Student: The site on this target, the mercuric resistance operon regulatory protein from Shimia, mixes tyrosines, prolines and a leucine with glutamines, serines and positively charged side chains. How does a binder cover the oily surfaces while satisfying the polar groups between them?

The target sequence, possibly one domain of the protein, is: MKAKILDIAEVAEKTGLPPSTLRYYEKRGLIRPAGKNGLRRQYDPEVLERLAFITMAQNAQFSLKDVSSMMPTVKSIALDRAAFSAKARHVDQQIAELQALSKVLHHIAHCPHDDHFECPKFRKLLDNTRRGTGAKAQA

The starting design, an 85-residue minibinder, is: NARFDDKLEMLAAAIDDPESTIDDLIAAMQMAINSINTGSRLWRQLAAFLQEQFEDFKRGGPSRESAREFLDAARRRKREAERAQ

This is the structural model for those sequences.
């Protein structure tokens, strides 16, 4: 089974990353082209998984400095599992908050009260919003 | 905001890279705007400001020079938002 070499345009298309981002990652040592003999950079398909890791870690709020420390060579990844566990817990908290809000919104949409301000659950949402907003003076 | 800092450095590199197309600059600008953590009012205001500047950039004949102006404005506003926190 022979790996198909990809040029920079194909990698950009498959990943949704601009070619300038791919060149920047190369400059930072996060990826490396498979071939350097032509005018166009060529990559092993394994670069796609490596780029997916970078993208996922950035979405999880890791800086590129953090990502670089977990990619000690262009062919290796050394996960910081404690850091990922902490990020996962942060994301879990955000999910729980959105799920709670979703439940309240569904209730309000199906509430039989003619005036939603009489609905106890709706009034609780308003009170919780006021408390959360007041606790964050900048919001 | 470490993500936003990274995306601004990526935009700077794209502007300086002679192989970058205008479409590359547009993508890098969009990525920078999308990376702003909007948890506070100051950062939401920054995101809204940059979105408007981005639309002006696309509408007004995009160039490396106007992309540099966008980057400079973004960096200036980022410093202001950081000082106010």
């Amino acid at each position: 089974m022979k790996a198909k070499i990809l040029d920079i345009a194909e990698v950009a298309e498959k990943t949704g990353l601009p070619p300038s981002t791919l060149r920047y990652y190369e400059k930072r040592g996060l990826i490396r082209p498979a071939g350097k003999n032509g005018l166009r950079r060529q990559y092993d398909p394994e670069v796609l998984e490596r780029l997916a890791f970078i993208t996922m870690a950035q979405n999880a709020q890791f800086s590129l400095k953090d990502v670089s420390s977990m990619m000690p060579t262009v062919k290796s990844i050394a996960l910081d599992r404690a850091a990922f566990s902490a990020k996962a817990r942060h994301v879990d908290q955000q999910i729980a908050e959105l799920q709670a809000l979703s439940k309240v919104l569904h209730h309000i949409a199906h509430c039989p009260h003619d005036d939603h301000f009489e609905c106890p659950k709706f009034r609780k949402l308003l009170d919780n919003t006021r408390r959360g907003t007041g606790a964050k003076a900048q919001a | 905001n470490a993500r936003f800092d990274d995306k601004l450095e990526m935009l700077a590199a794209a502007i300086d890279d002679p192989e970058s197309t205008i479409d590359d600059l547009i993508a890098a600008m969009q990525m920078a705007i999308n990376s702003i953590n909007t948890g506070s009012r100051l950062w939401r205001q920054l995101a809204a400001f940059l979105q408007e500047q981005f639309e002006d950039f696309k509408r007004g004949g995009p160039s490396r020079e106007s992309a540099r102006e966008f980057l400079d404005a973004a960096r200036r506003r980022k410093r202001e938002a950081e000082r106010a926190q």

Tutor: We can explore that through single replacements, each made in the incumbent, meaning the best design so far, and compared with it. All structures and binding outcomes here are computational estimates, and none has been measured.

Student: The first round is R3H, in the binder's first helix. The arginine rests against target Q58 and hydrogen bonds to its backbone. What happens?

Tutor: Predicted affinity is about the same, so the incumbent stays. Histidine preserves both interactions and also touches target Q61, while binder S20 loses a hydrogen bond to target R23. Arginine itself seems dispensable here.

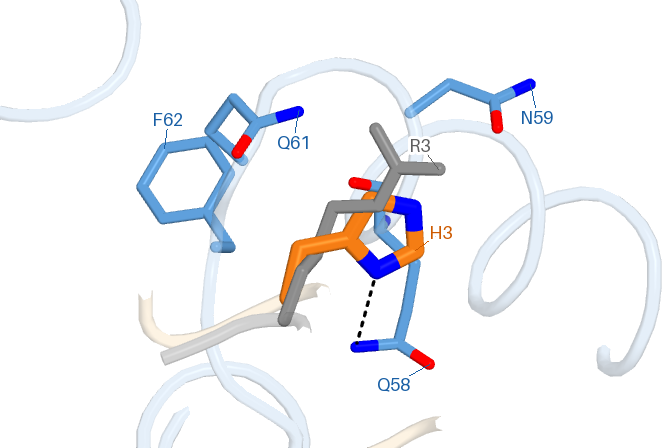
R3H near target Q58 and Q61, with the old side chain in gray, the new one in orange and target residues in blue. In every panel, a dashed line is a polar contact in that particular model; the text follows the consensus of the predictions, so the two can differ.

Student: What about D6E, in the same helix? The aspartate contacts target S63 and L64, and hydrogen bonds to Q58 and the backbone of L64.

Tutor: Predicted affinity is lower, and we keep aspartate. The variant has no reliably predicted binding arrangement, so its contacts are uncertain. Since the charge is unchanged, the extra methylene may put the carboxylate out of register with its partners.

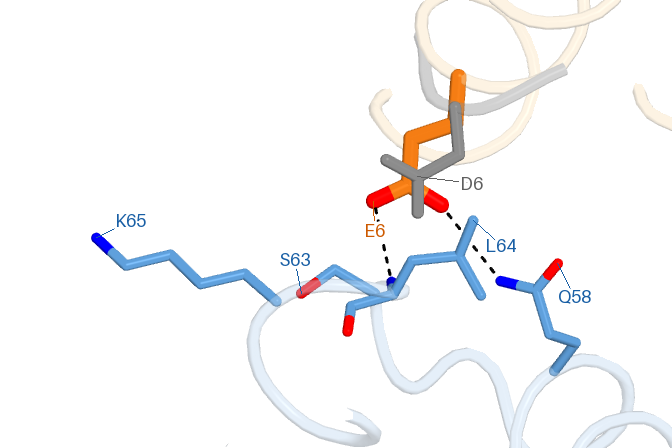
D6E beside target Q58, S63 and L64.

Student: Back at binder position 3, where arginine meets target Q58, what does R3A do?

Tutor: It gives higher predicted affinity and becomes the incumbent. Alanine touches target Q58 and Q61, and the binder's backbone now hydrogen bonds to Q61 from positions 2, 3 and 35. The bond from binder S20 to target R23 disappears, as with histidine. A small side chain probably lets the backbone approach Q61 in a way that neither larger residue allows.

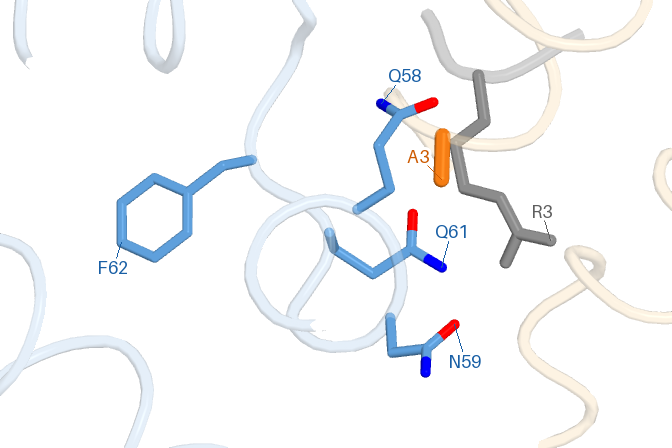
R3A near target Q58 and Q61.

Student: Next door is F4Y. The binder's phenylalanine only grazes target Q61.

Tutor: There is no appreciable change in predicted affinity, and phenylalanine stays. Tyrosine makes no consistent contact with the target, so its added hydroxyl apparently finds no partner there.

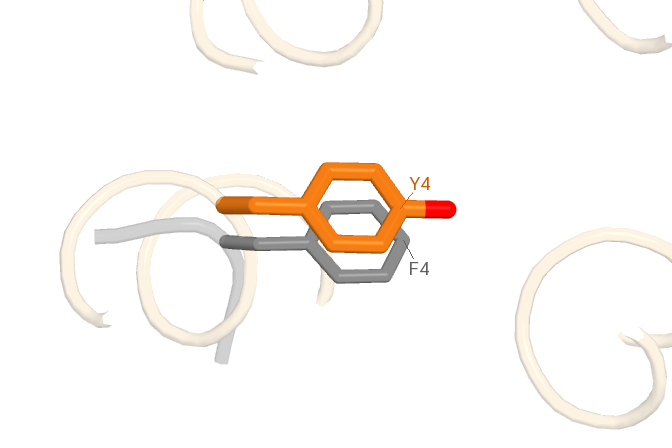
F4Y, with no target residue close enough to be drawn.

Student: In the loop after the binder's first helix, D17 forms a salt bridge with target R23. How does D17W fare?

Tutor: Predicted affinity comes out lower, so aspartate remains. Tryptophan lies against target S20, R23 and Y24, but cannot form the salt bridge. The wider contact apparently fails to repay the loss of a negative charge beside the arginine.

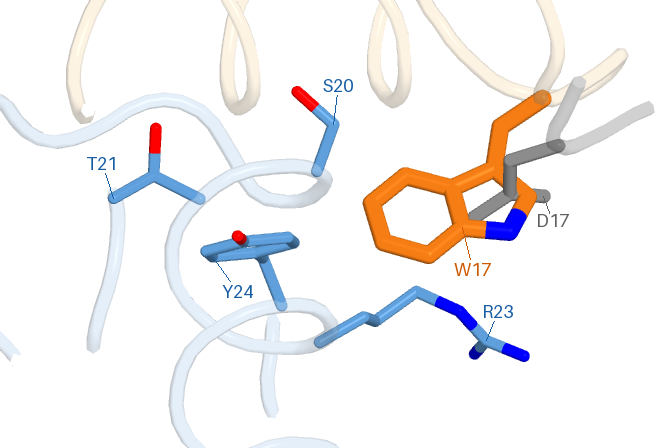
D17W with target S20, R23 and Y24.

Student: And A13F? This alanine, in the binder's first helix, sits against target Y24.

Tutor: Predicted affinity is higher, and F13 joins A3 in the incumbent. The ring contacts target R23, Y24 and K27. Elsewhere, binder E19 gains contact with target R23 and binder S20 regains its hydrogen bond to it, while binder D6 loses touch with target S63. A tyrosine flanked by the long hydrocarbon stems of arginine and lysine plausibly makes a good seat for an aromatic ring.

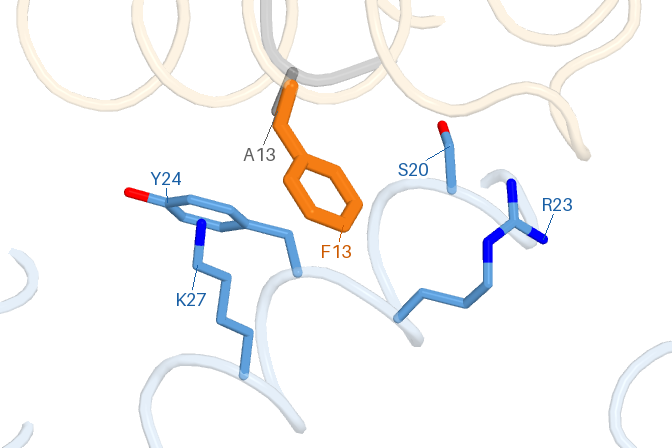
A13F with target R23, Y24 and K27.

Student: The following round is A14F, one step along the helix, where the binder's alanine just brushes target S20.

Tutor: Here predicted affinity is lower, and alanine stays. The ring meets target S20 and T21, and the binder shifts position. Binder D24 gains a hydrogen bond to target S20, but binder A3 loses its contact with target Q58 and its bond to Q61, and binder D6 loses its bond to Q58. The ring seems to act as a wedge, disturbing the far end of the helix.

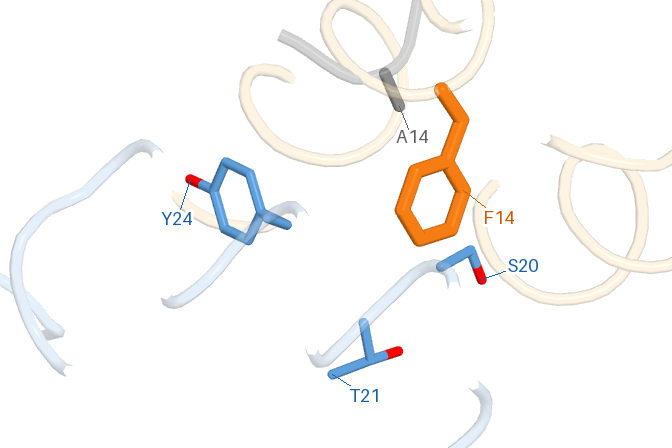
A14F near target S20 and T21.

Student: What of E19Q, in the binder's loop? The glutamate lies along target R23.

Tutor: Predicted affinity holds about level, and the replacement is not kept. Glutamine makes the same contact, which suggests that the negative charge contributes little at this position.

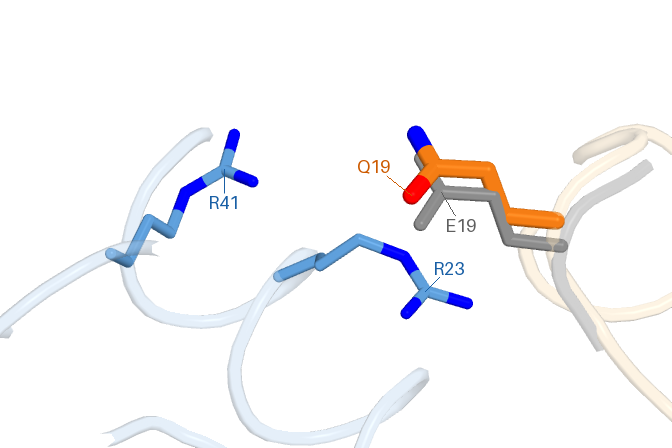
E19Q near target R23 and R41.

Student: R44L is in the binder's third helix, where the arginine has only a glancing contact with target K136.

Tutor: The incumbent stands, with predicted affinity essentially unchanged. Leucine has no lasting contact with the target. A hydrogen bond appears between binder N37 and target Q61, but brings no evident benefit.

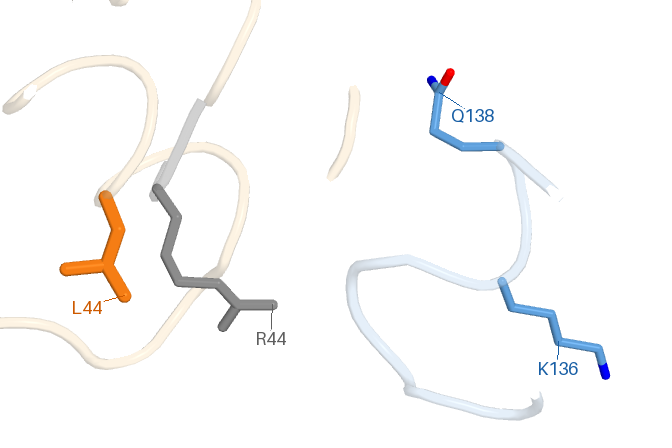
R44L near target K136 and Q138.

Student: In the binder's first helix, K7 hydrogen bonds to target Q58. What follows from K7D?

Tutor: Lower predicted affinity, so lysine is retained. Aspartate scarcely reaches Q58, and its neighbors suffer too: binder A3 and D6 lose their interactions with that glutamine, and binder M10 loses target Y25. A short acid cannot donate lysine's hydrogen bond, and its charge may also unsettle the adjacent D6.

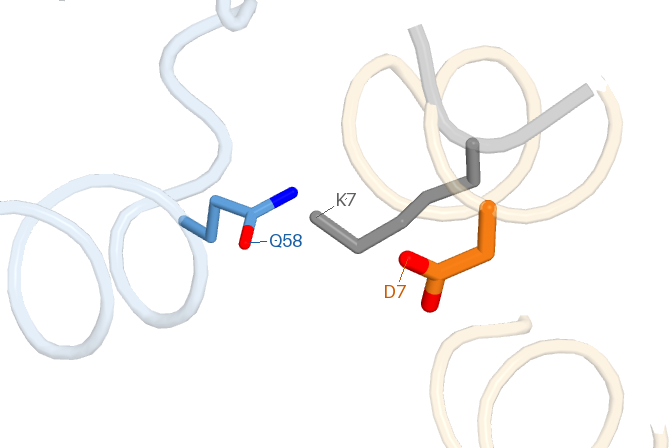
K7D beside target Q58.

Student: Consider D24M, in the binder's second helix. In the incumbent, this aspartate rests against target S20.

Tutor: Predicted affinity is far lower, and D24 stays. Methionine contacts target P19 instead. Binder D6 recovers its contact with target S63, but binder E19 and S20 both lose their interactions with target R23. The aspartate forms a salt bridge with R23 in the starting model, so it may help hold that arginine where the binder's loop can engage it.

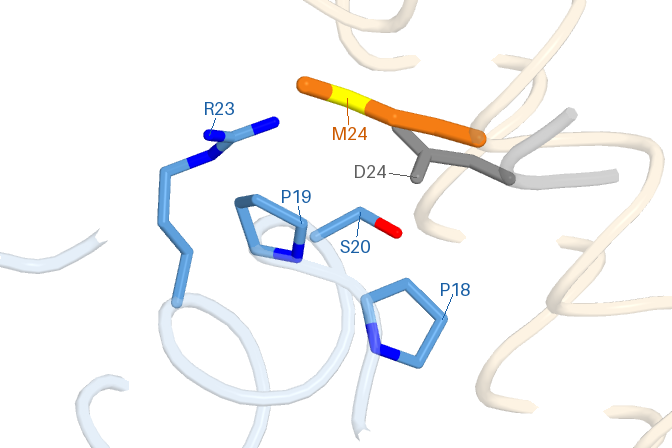
D24M among target P19, S20 and R23.

Student: One turn along that helix is A28N. The binder's alanine makes only faint contact with target P18.

Tutor: With asparagine, predicted affinity is higher, and N28 is carried forward alongside A3 and F13. It hydrogen bonds to target S20. A compact amide appears to suit this spot, reaching a polar partner that alanine's methyl cannot use.

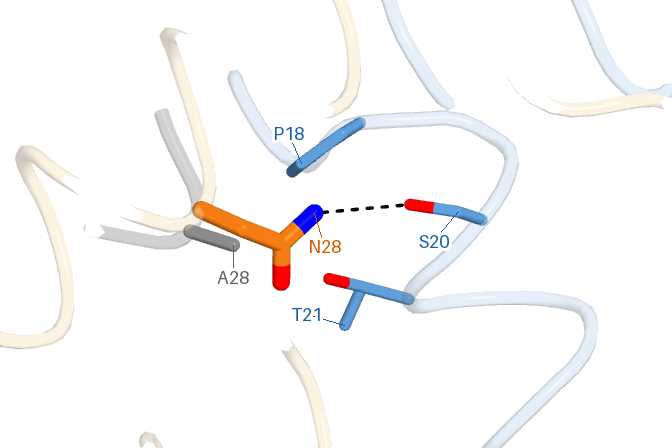
A28N near target P18 and S20.

Student: What if binder E19, still lying along target R23, is changed by E19M?

Tutor: Predicted affinity hardly moves, so glutamate stays. Methionine keeps the contact, though binder A2 loses its backbone bond to target Q61. Glutamate, glutamine and methionine all fare alike, suggesting that a flexible chain of about this length is enough.

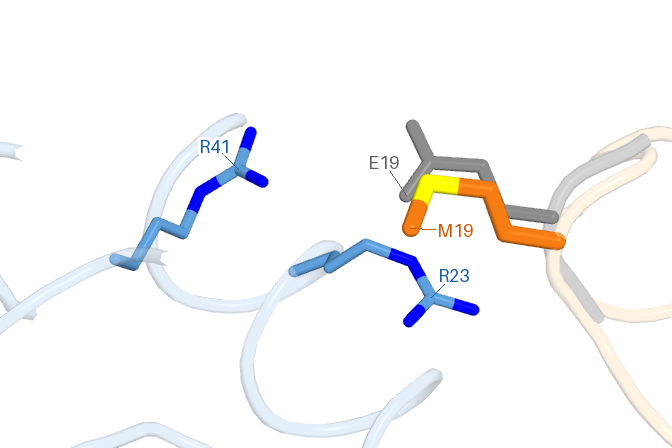
E19M near target R23 and R41.

Student: M10W is in the middle of the binder's first helix, where methionine nestles against target T21, Y24 and Y25.

Tutor: That leaves predicted affinity far lower, and methionine is kept. Tryptophan touches the same residues plus target Q58 and L64, so the contacts alone don't explain the drop. Possibly the rigid double ring crowds a space to which methionine can mold itself.

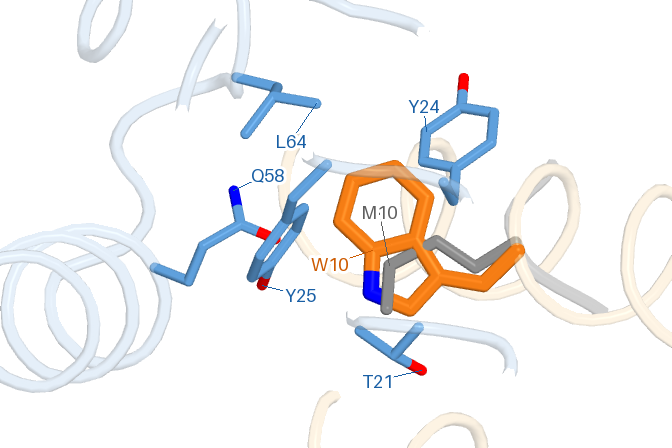
M10W among target T21, Y24, Y25, Q58 and L64.

Student: How about Q53R, in the binder's third helix? The glutamine has no persistent contact with the target.

Tutor: Predicted affinity is much as before, and the incumbent is unchanged. Arginine makes no regular contact either, so this position probably lies outside the interface. Binder D24 picks up a contact with target P18, to no clear effect.

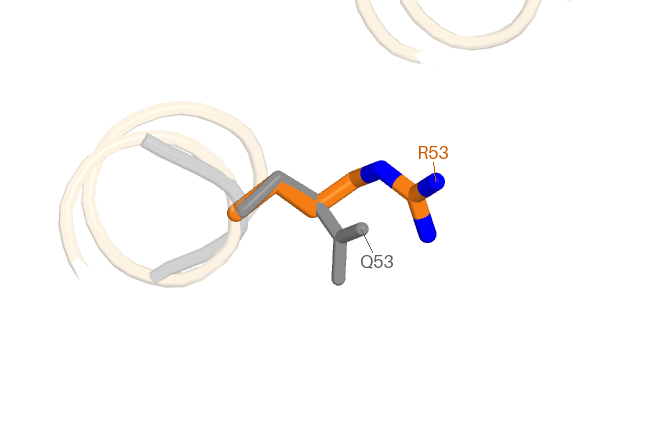
Q53R, with no target residue near enough to be shown.

Student: And G39E? This glycine, in a binder loop, also has no stable contact with the target.

Tutor: It makes no clear difference to predicted affinity, and glycine stays. Glutamate touches and hydrogen bonds to target H90 and Q94. Such peripheral bonds may do little more than replace bonds to water.

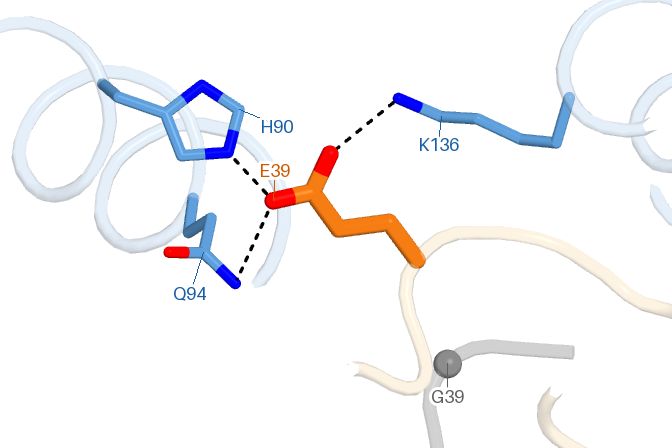
G39E near target H90 and Q94.

Student: Which design is best overall?

Tutor: The one combining R3A, A13F and A28N. Its predicted affinity is far higher than that of the starting design, and its interface is modelled with confidence.

Its sequence is: NAAFDDKLEMLAFAIDDPESTIDDLIANMQMAINSINTGSRLWRQLAAFLQEQFEDFKRGGPSRESAREFLDAARRRKREAERAQ

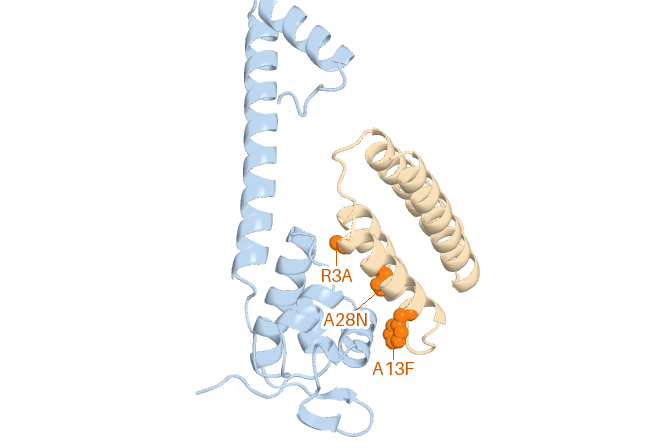
The whole final complex, with the target in pale blue, the binder in pale orange and the side chains that differ from the start as orange spheres.

Student: So what does this target want from a binder?

Tutor: The predictions favor a first helix with closely matched side chains. Binder position 3 does best small, with the nearby backbone bonding to target Q61. Binder D6 supplies a short acid for target Q58 and the L64 backbone, and binder K7 a long hydrogen bond donor for Q58. Flexible binder M10 fits against target T21, Y24 and Y25, while aromatic binder F13 covers target R23, Y24 and K27.

In the loop and second helix, they favor acids at binder positions 17 and 24, which both form salt bridges with target R23 in the final model, and a compact amide at binder position 28 for target S20. Binder A27 and M31 cover target P18, though neither is varied here. Binder position 19 is tolerant, and the replacements at 4, 39, 44 and 53 make little difference.

The predictions disfavor lengthening the acid at binder position 6, putting an acid at 7, placing bulky rings at 10 or 14, and trading the acids at 17 or 24 for hydrophobic residues. Extra contact appears to help only where the side chain fits and the polar network around target R23, Q58 and Q61 survives.